Client: The target is ketosteroid isomerase. At this site, oily side chains on two helices and nearby loops lie among lysines, an arginine and small polar groups. How does a minibinder cover the greasy parts while accommodating the charged ones?

Target sequence: MSREQIEQTVSDYFAAIRSMDGQAFVAVFAADAVSHDPVGAPPVSGYDDLRKFFKGMESTFSQLIMTETAVYINKNEAAVHWQAEGTGQNGKTTVFSGINLFTCNDEGKISSLRAYWDPRAMLAQLKG

Starting binder, 77 residues: SAAERIFELFLDIGDRLADSADMASFVSLFFQLAELANGPNGEKLAEELEKFFEENPDEDPTQDKLEKLARIVEKFA

Here is the predicted structure of the unmutated complex.
Amino acid sequence: MSREQIEQTVSDYFAAIRSMDGQAFVAVFAADAVSHDPVGAPPVSGYDDLRKFFKGMESTFSQLIMTETAVYINKNEAAVHWQAEGTGQNGKTTVFSGINLFTCNDEGKISSLRAYWDPRAMLAQLKG
Amino acid sequence: SAAERIFELFLDIGDRLADSADMASFVSLFFQLAELANGPNGEKLAEELEKFFEENPDEDPTQDKLEKLARIVEKFA
């Protein structure tokens, strides 16, 4: 698996969220993927639960512009700093950031995701 | 709308989670509620949540309150 394949998978992950495309979102994951988002929440495993997770995001935000601002790749792993600019369904806006650790399998799909971000910042801003 | 009422109610709760021993789990519950609020039972869910908080006033949410909220969510899941 090339560095370029991992870069594309990371890019596709963030692009799916920017376009609010649940099918594209699920498509970047392996069937056996486990997502910890954020770390500390109950893990999300399997395509059905990943779709439900995405629908929760979609129901919370009318727009969520997540941008990878730094990408570091070694072997089959990527550490990514990102920034998000979200508009809640209530019209309030939020800016927050975090770090995602991605592990990709031999097919270039995400098999493990661990996201580190502080929900308090997001929630406080959506409240206004 | 039911979705707006649930959204604002849970933003209030999140703001008051001082210890936030389980802030990550609260966000997970919040996303589940946002999805359910837009479904066919959103109004009933909003009414149950509003009644729950009227009957259980508290300065800060506790682990016990979060478990009770999770059970309400499961009822509509």
């Amino acid at each position: 698996m090339s560095r370029e394949q991992i870069e594309q998978t990371v890019s596709d992950y963030f692009a799916a969220i920017r376009s609010m495309d649940g099918q594209a979102f699920v498509a970047v994951f392996a069937a056996d993927a486990v997502s910890h988002d954020p770390v500390g929440a109950p893990p999300v495993s399997g395509y059905d639960d990943l779709r439900k997770f995405f629908k929760g995001m979609e129901s919370t935000f009318s727009q969520l512009i997540m941008t990878e601002t730094a990408v570091y790749i070694n072997k089959n792993e990527a550490a990514v700093h990102w920034q998000a600019e979200g508009t809640g369904q209530n019209g309030k806006t939020t800016v927050f950031s975090g770090i995602n650790l991605f592990t990709c399998n031999d097919e270039g799909k995400i098999s493990s995701l661990r996201a580190y971000w502080d929900p308090r910042a997001m929630l406080a801003q959506l409240k206004g | 709308s039911a979705a707006e009422r649930i959204f604002e109610l849970f933003l209030d709760i999140g703001d008051r989670l001082a210890d936030s021993a389980d802030m990550a789990s609260f966000v997970s519950l919040f996303f589940q509620l946002a999805e359910l609020a837009n479904g066919p039972n959103g109004e009933k869910l909003a009414e149950e949540l509003e009644k729950f908080f009227e009957e259980n006033p508290d300065e800060d949410p506790t682990q016990d309150k979060l478990e009770k909220l999770a059970r309400i969510v499961e009822k509509f899941a």

Consultant: We can compare each variant with the parent sequence, meaning the best design so far. All structures and binding outcomes here are computed estimates, and none has been measured.

Client: What happens with L11G, S25V and F30W in the binder?

Consultant: This variant is predicted to bind worse. In the parent, L11 rests against the target's L123, L126 and K127, and F30 also meets L123, while S25 only grazes a loop. Glycine removes a side chain and tryptophan adds bulk, so either could spoil that fit. The variant has no reliable placement, leaving its new contacts unknown.

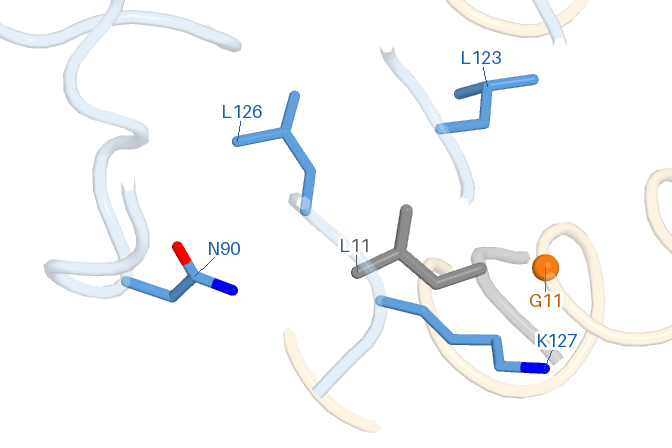
L11G near target N90, L123, L126 and K127, with the old side chain gray, the new one orange and target residues blue. These views use one predicted model apiece and draw its polar contacts as dashes; the discussion ignores those that don't recur across predictions.

Client: And L17V with V27I?

Consultant: The modelled interaction gets stronger, and both changes enter the parent sequence. Binder position 17, in a loop, just brushes the target's R120 either way. On helix 2, V27 touches target P119, whereas I27 also reaches P38, M122 and L123. Its extra carbon plausibly covers more nonpolar surface, though the two changes aren't separated.

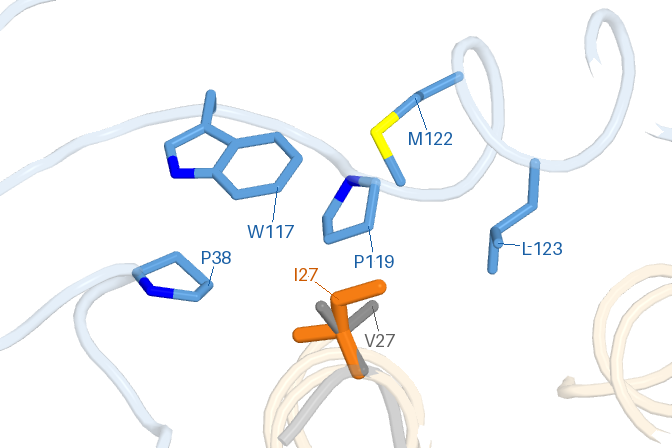
V27I beside target P38, W117, P119, M122 and L123.

Client: What about I27Y and E35K?

Consultant: That is a large predicted loss, with no trustworthy pose. Tyrosine may be too big for the nonpolar space I27 occupies. The binder's E35 lies against target K55, so a lysine there would bring like charges together.

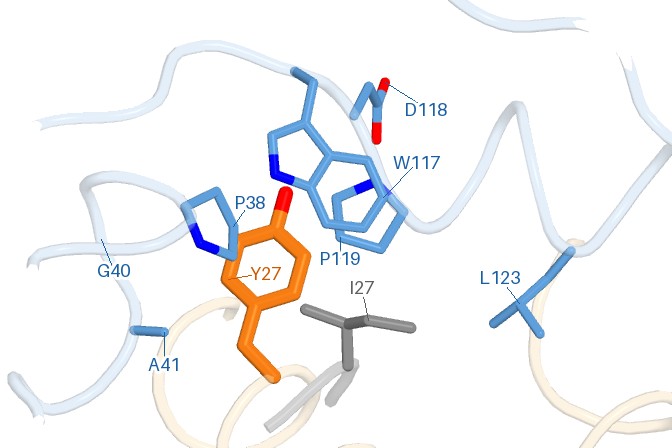
I27Y among target P38, G40, A41, W117, D118, P119 and L123.

Client: How do E8L and D19R fare?

Consultant: They are predicted to be very damaging, and the binder's position becomes uncertain. Its E8 sits at the edge of target N90, and leucine offers no side-chain hydrogen bond. Binder D19 forms a backbone hydrogen bond with target R120. Arginine could keep that bond in principle, but might repel R120 or reshape the loop.

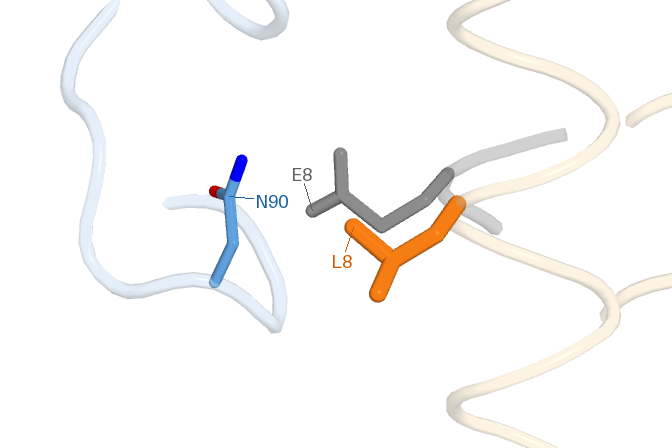
E8L next to target N90.

Client: Suppose we combine D15W, S25Q and A34G.

Consultant: The modelled interaction gets much weaker, with no dependable arrangement to inspect. Tryptophan gives up the salt bridge from binder D15 to target K127. Glycine removes A34's contact with target S59 and may loosen helix 2. S25 hardly meets target G40, so its part is unclear.

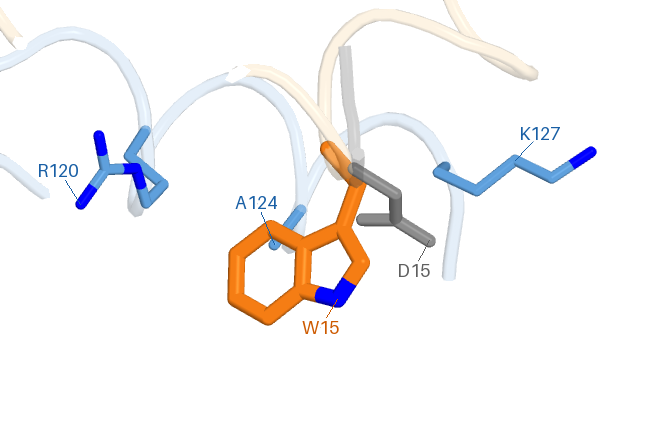
D15W near target R120, A124 and K127.

Client: What do L9R, M23G and E35D do?

Consultant: Together they are predicted to be harmful, and the pose is unresolved. The binder's M23 lies across target P119, R120 and L123, a surface glycine would leave uncovered. Aspartate keeps E35's charge but has less reach toward target K55. L9 has no consistent target contact, so any effect there may be indirect.

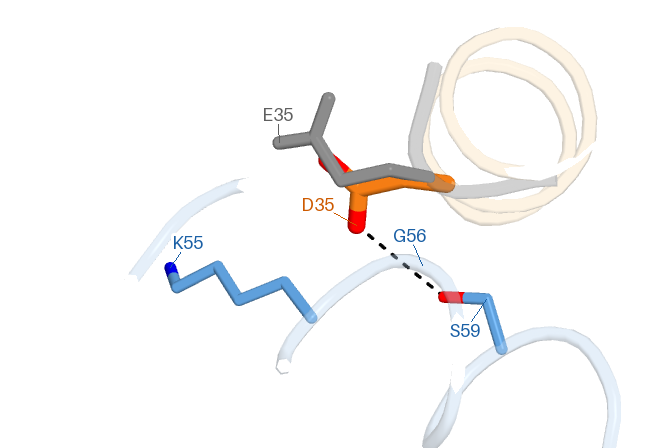
E35D beside target K55, G56 and S59.

Client: And M23G alongside E8Q and E35Y?

Consultant: This one is predicted to bind far worse, again without a credible pose. Beyond losing the methionine, it removes negative charges near target N90 and K55. That might explain the deeper drop, but the shared M23G can't be judged alone.

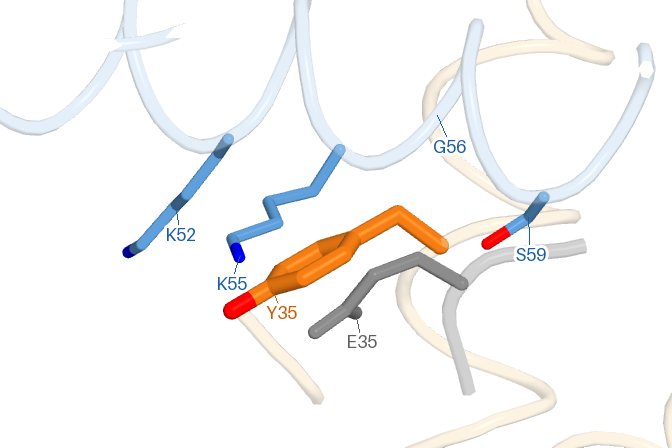
E35Y near target K52, K55, G56 and S59.

Client: How about D12N with F30N?

Consultant: The predicted loss is severe, and no placement is convincing. The binder's D12 forms a salt bridge with target K127, which neutral asparagine cannot reproduce. F30 spans target T60 and L123, where a small amide is probably a poor substitute for a broad nonpolar ring.

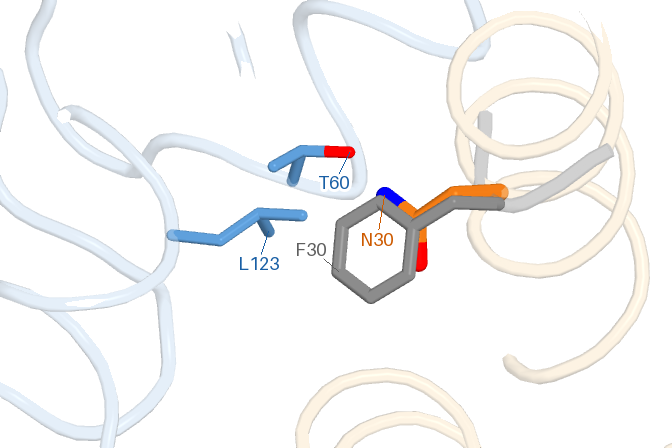
F30N with target T60 and L123.

Client: What comes of D15E and M23F?

Consultant: The modelled interaction gets weaker, and the new contacts can't be trusted. Glutamate retains the binder's negative charge beside target K127. Phenylalanine keeps position 23 oily, but its rigid ring may fit around target P119, R120 and L123 less easily than flexible methionine.

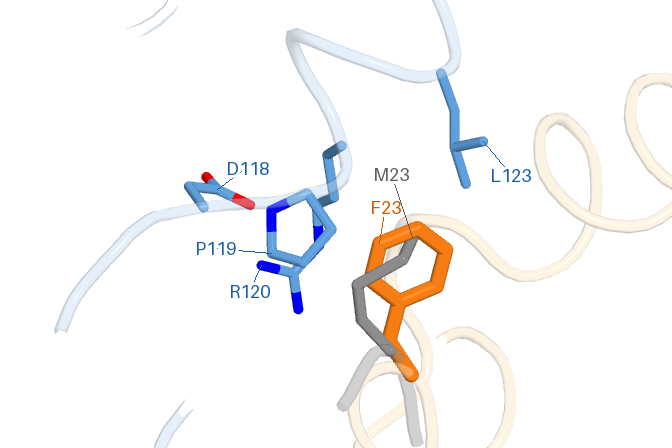
M23F among target D118, P119, R120 and L123.

Client: And G14N with I27K?

Consultant: They are predicted to be strongly harmful, leaving the pose in doubt. Lysine puts a charge where binder I27 meets target P38, P119, M122 and L123, and burying it would likely be costly. G14 lies just within reach of L123, so asparagine might crowd that spot.

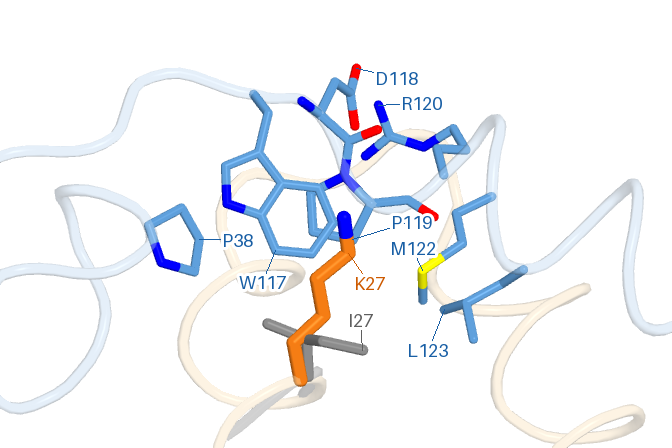
I27K, laid onto the earlier design's pose, with target P38, W117, D118, P119, R120, M122 and L123.

Client: Where do D15E, A18E and S25V lead?

Consultant: The trio is predicted to be advantageous and joins the parent sequence. Binder A18 scarcely touches target R120, while E18 makes a backbone hydrogen bond with it, and the added negative charge may suit that arginine. E15 stays against target K127 but loses the salt bridge, and V25, like serine, only skims target G40. No change earns sole credit. Since D15E and S25V also appear in earlier losses, their companions there become likelier culprits.

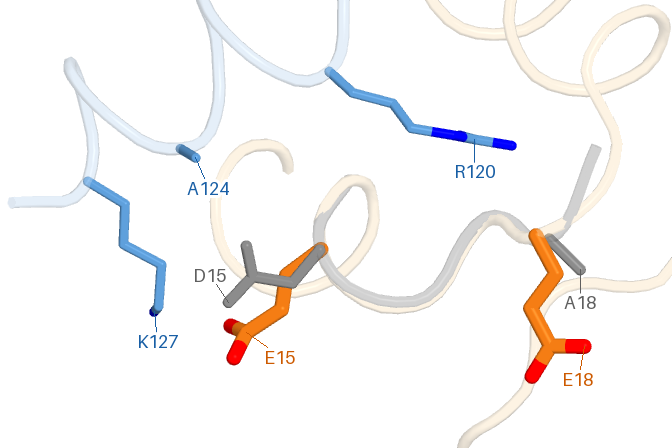
D15E and A18E near target R120, A124 and K127.

Client: What about L11M, E15F and F31Y?

Consultant: Predicted binding is much worse, with no settled pose. The binder's F31 nestles against target F53, G56, M57 and T60, where tyrosine's hydroxyl may lack room or a partner. E15F removes an acid beside target K127, and L11M alters the shape presented to L123 and L126.

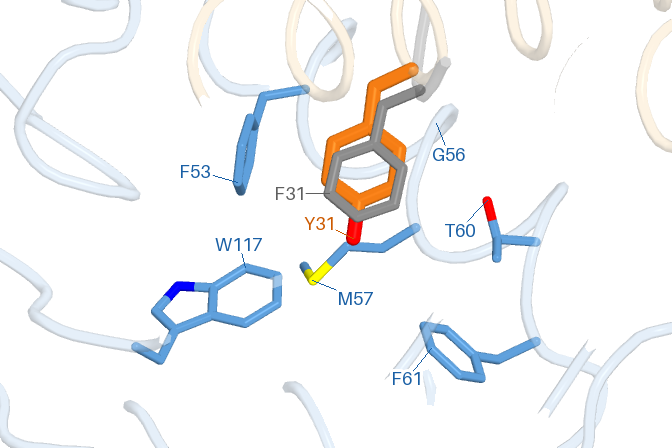
F31Y among target F53, G56, M57, T60, F61 and W117.

Client: And F10L, I27V and K44E?

Consultant: That gives a large predicted gain, and all three are carried forward. Binder positions 10 and 44 have no steady target contact before or after. V27 keeps target P38 and P119 but lets go of L123. Elsewhere, binder F7 gains target Q89 and F31 gains F61, while M23 loses L123 and A24 loses A41. The helices may settle differently, but the contacts don't explain a gain this large. Isoleucine at 27 is evidently not essential.

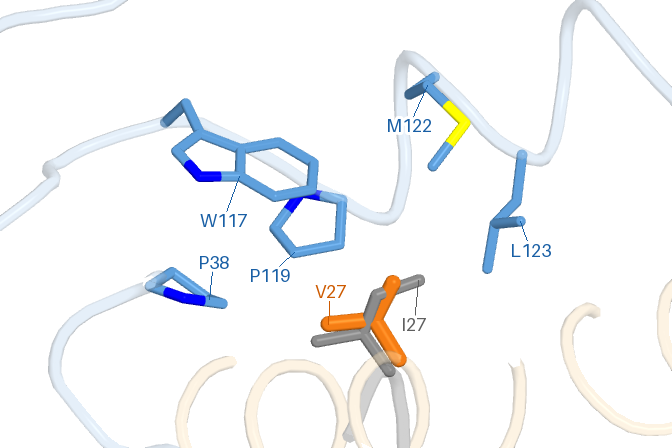
I27V beside target P38, W117, P119, M122 and L123.

Client: What is the effect of G14A and S20D?

Consultant: They are predicted to be tolerated, with about the same result, so the parent sequence stays. Neither binder position has a steady contact in the parent. A14 now meets target L123, D20 forms a salt bridge with R120, and F31 reaches M122. Added contacts need not improve a prediction, perhaps because stripping water from charged groups offsets their attraction.

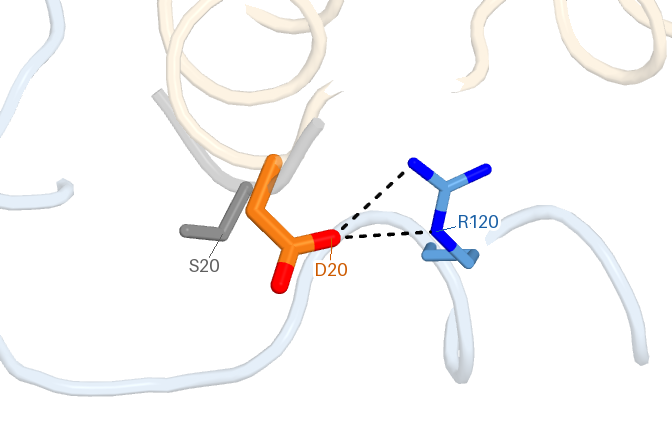
S20D next to target R120.

Client: How do F7K, E8R and A24D turn out?

Consultant: They are predicted to be highly damaging, and no reliable complex emerges. Lysine replaces the binder ring that covers target T60, Q89 and N90, while arginine may disrupt E8's hydrogen bond to N90. A24 sits against target G40, where aspartate could be too large or polar.

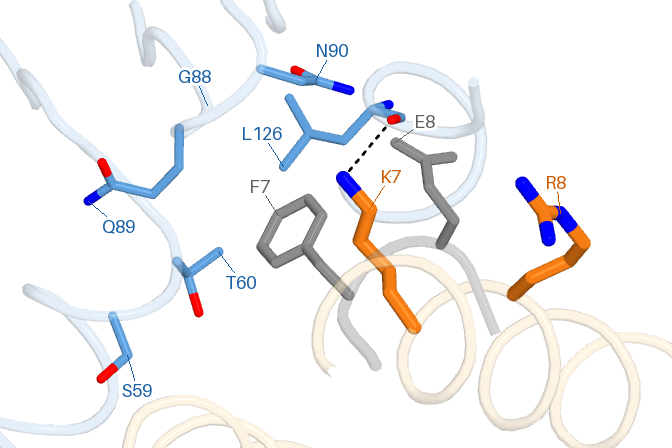
F7K and E8R near target S59, T60, G88, Q89, N90 and L126.

Client: What about L11M, A21D and F26R?

Consultant: The modelled interaction weakens sharply, and the pose is uncertain. Binder L11 and F26 both contact target L123, so arginine brings charge to an oily spot, not far from target R120. A21 has no lasting contact. L11M features in another large loss too, but never alone.

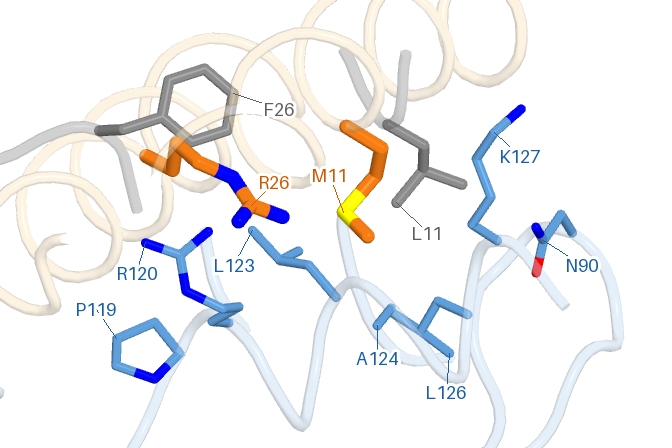
L11M and F26R, laid onto the earlier design's pose, with target N90, P119, R120, L123, A124, L126 and K127.

Client: And E15A, F26H and F31N?

Consultant: This variant is predicted to bind far worse and has no dependable placement. Binder F26 against target L123, and F31 against F53, G56, T60 and F61, both become smaller and more polar, probably weakening the nonpolar cover. Alanine also removes the acid beside target K127.

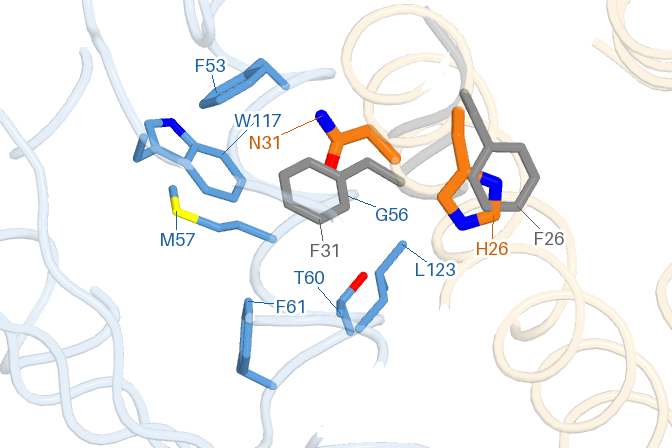
F31N and F26H, laid onto the earlier design's pose, with target F53, G56, M57, T60, F61, W117 and L123.

Client: Which design is best overall?

Consultant: The one carrying F10L, D15E, L17V, A18E, S25V and K44E, with position 27 back at valine. It is predicted to bind far better than the start, with a confidently modelled interface.

Final sequence: SAAERIFELLLDIGERVEDSADMAVFVSLFFQLAELANGPNGEELAEELEKFFEENPDEDPTQDKLEKLARIVEKFA

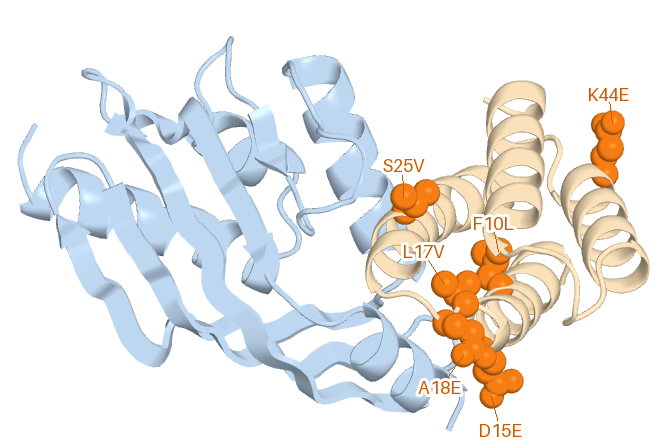
The final complex, with the target pale blue, the binder pale orange and side chains that differ from the start as orange spheres.

Client: So what does this target want from a binder?

Consultant: The predictions favor a nonpolar center. Binder L11, F26 and F30 surround target L123, F31 lies against F53 and F61, and F7 covers T60, Q89 and N90. Flexible M23 and a compact branched residue at 27, valine or isoleucine, meet target P119. Small alanines at 24 and 34 face target G40 and S59.

Around that center, they favor acids: binder D12 and E15 by target K127, E35 by K55, and E8 hydrogen-bonded to N90. Binder V17 and E18 make backbone hydrogen bonds with target R120, and N38 bonds to S59. The predictions argue against putting charges, polar groups, glycine or larger rings in the center, or positive charges opposite the target's lysines and arginine. Because every variant combines changes, these preferences are inferred from the overall pattern.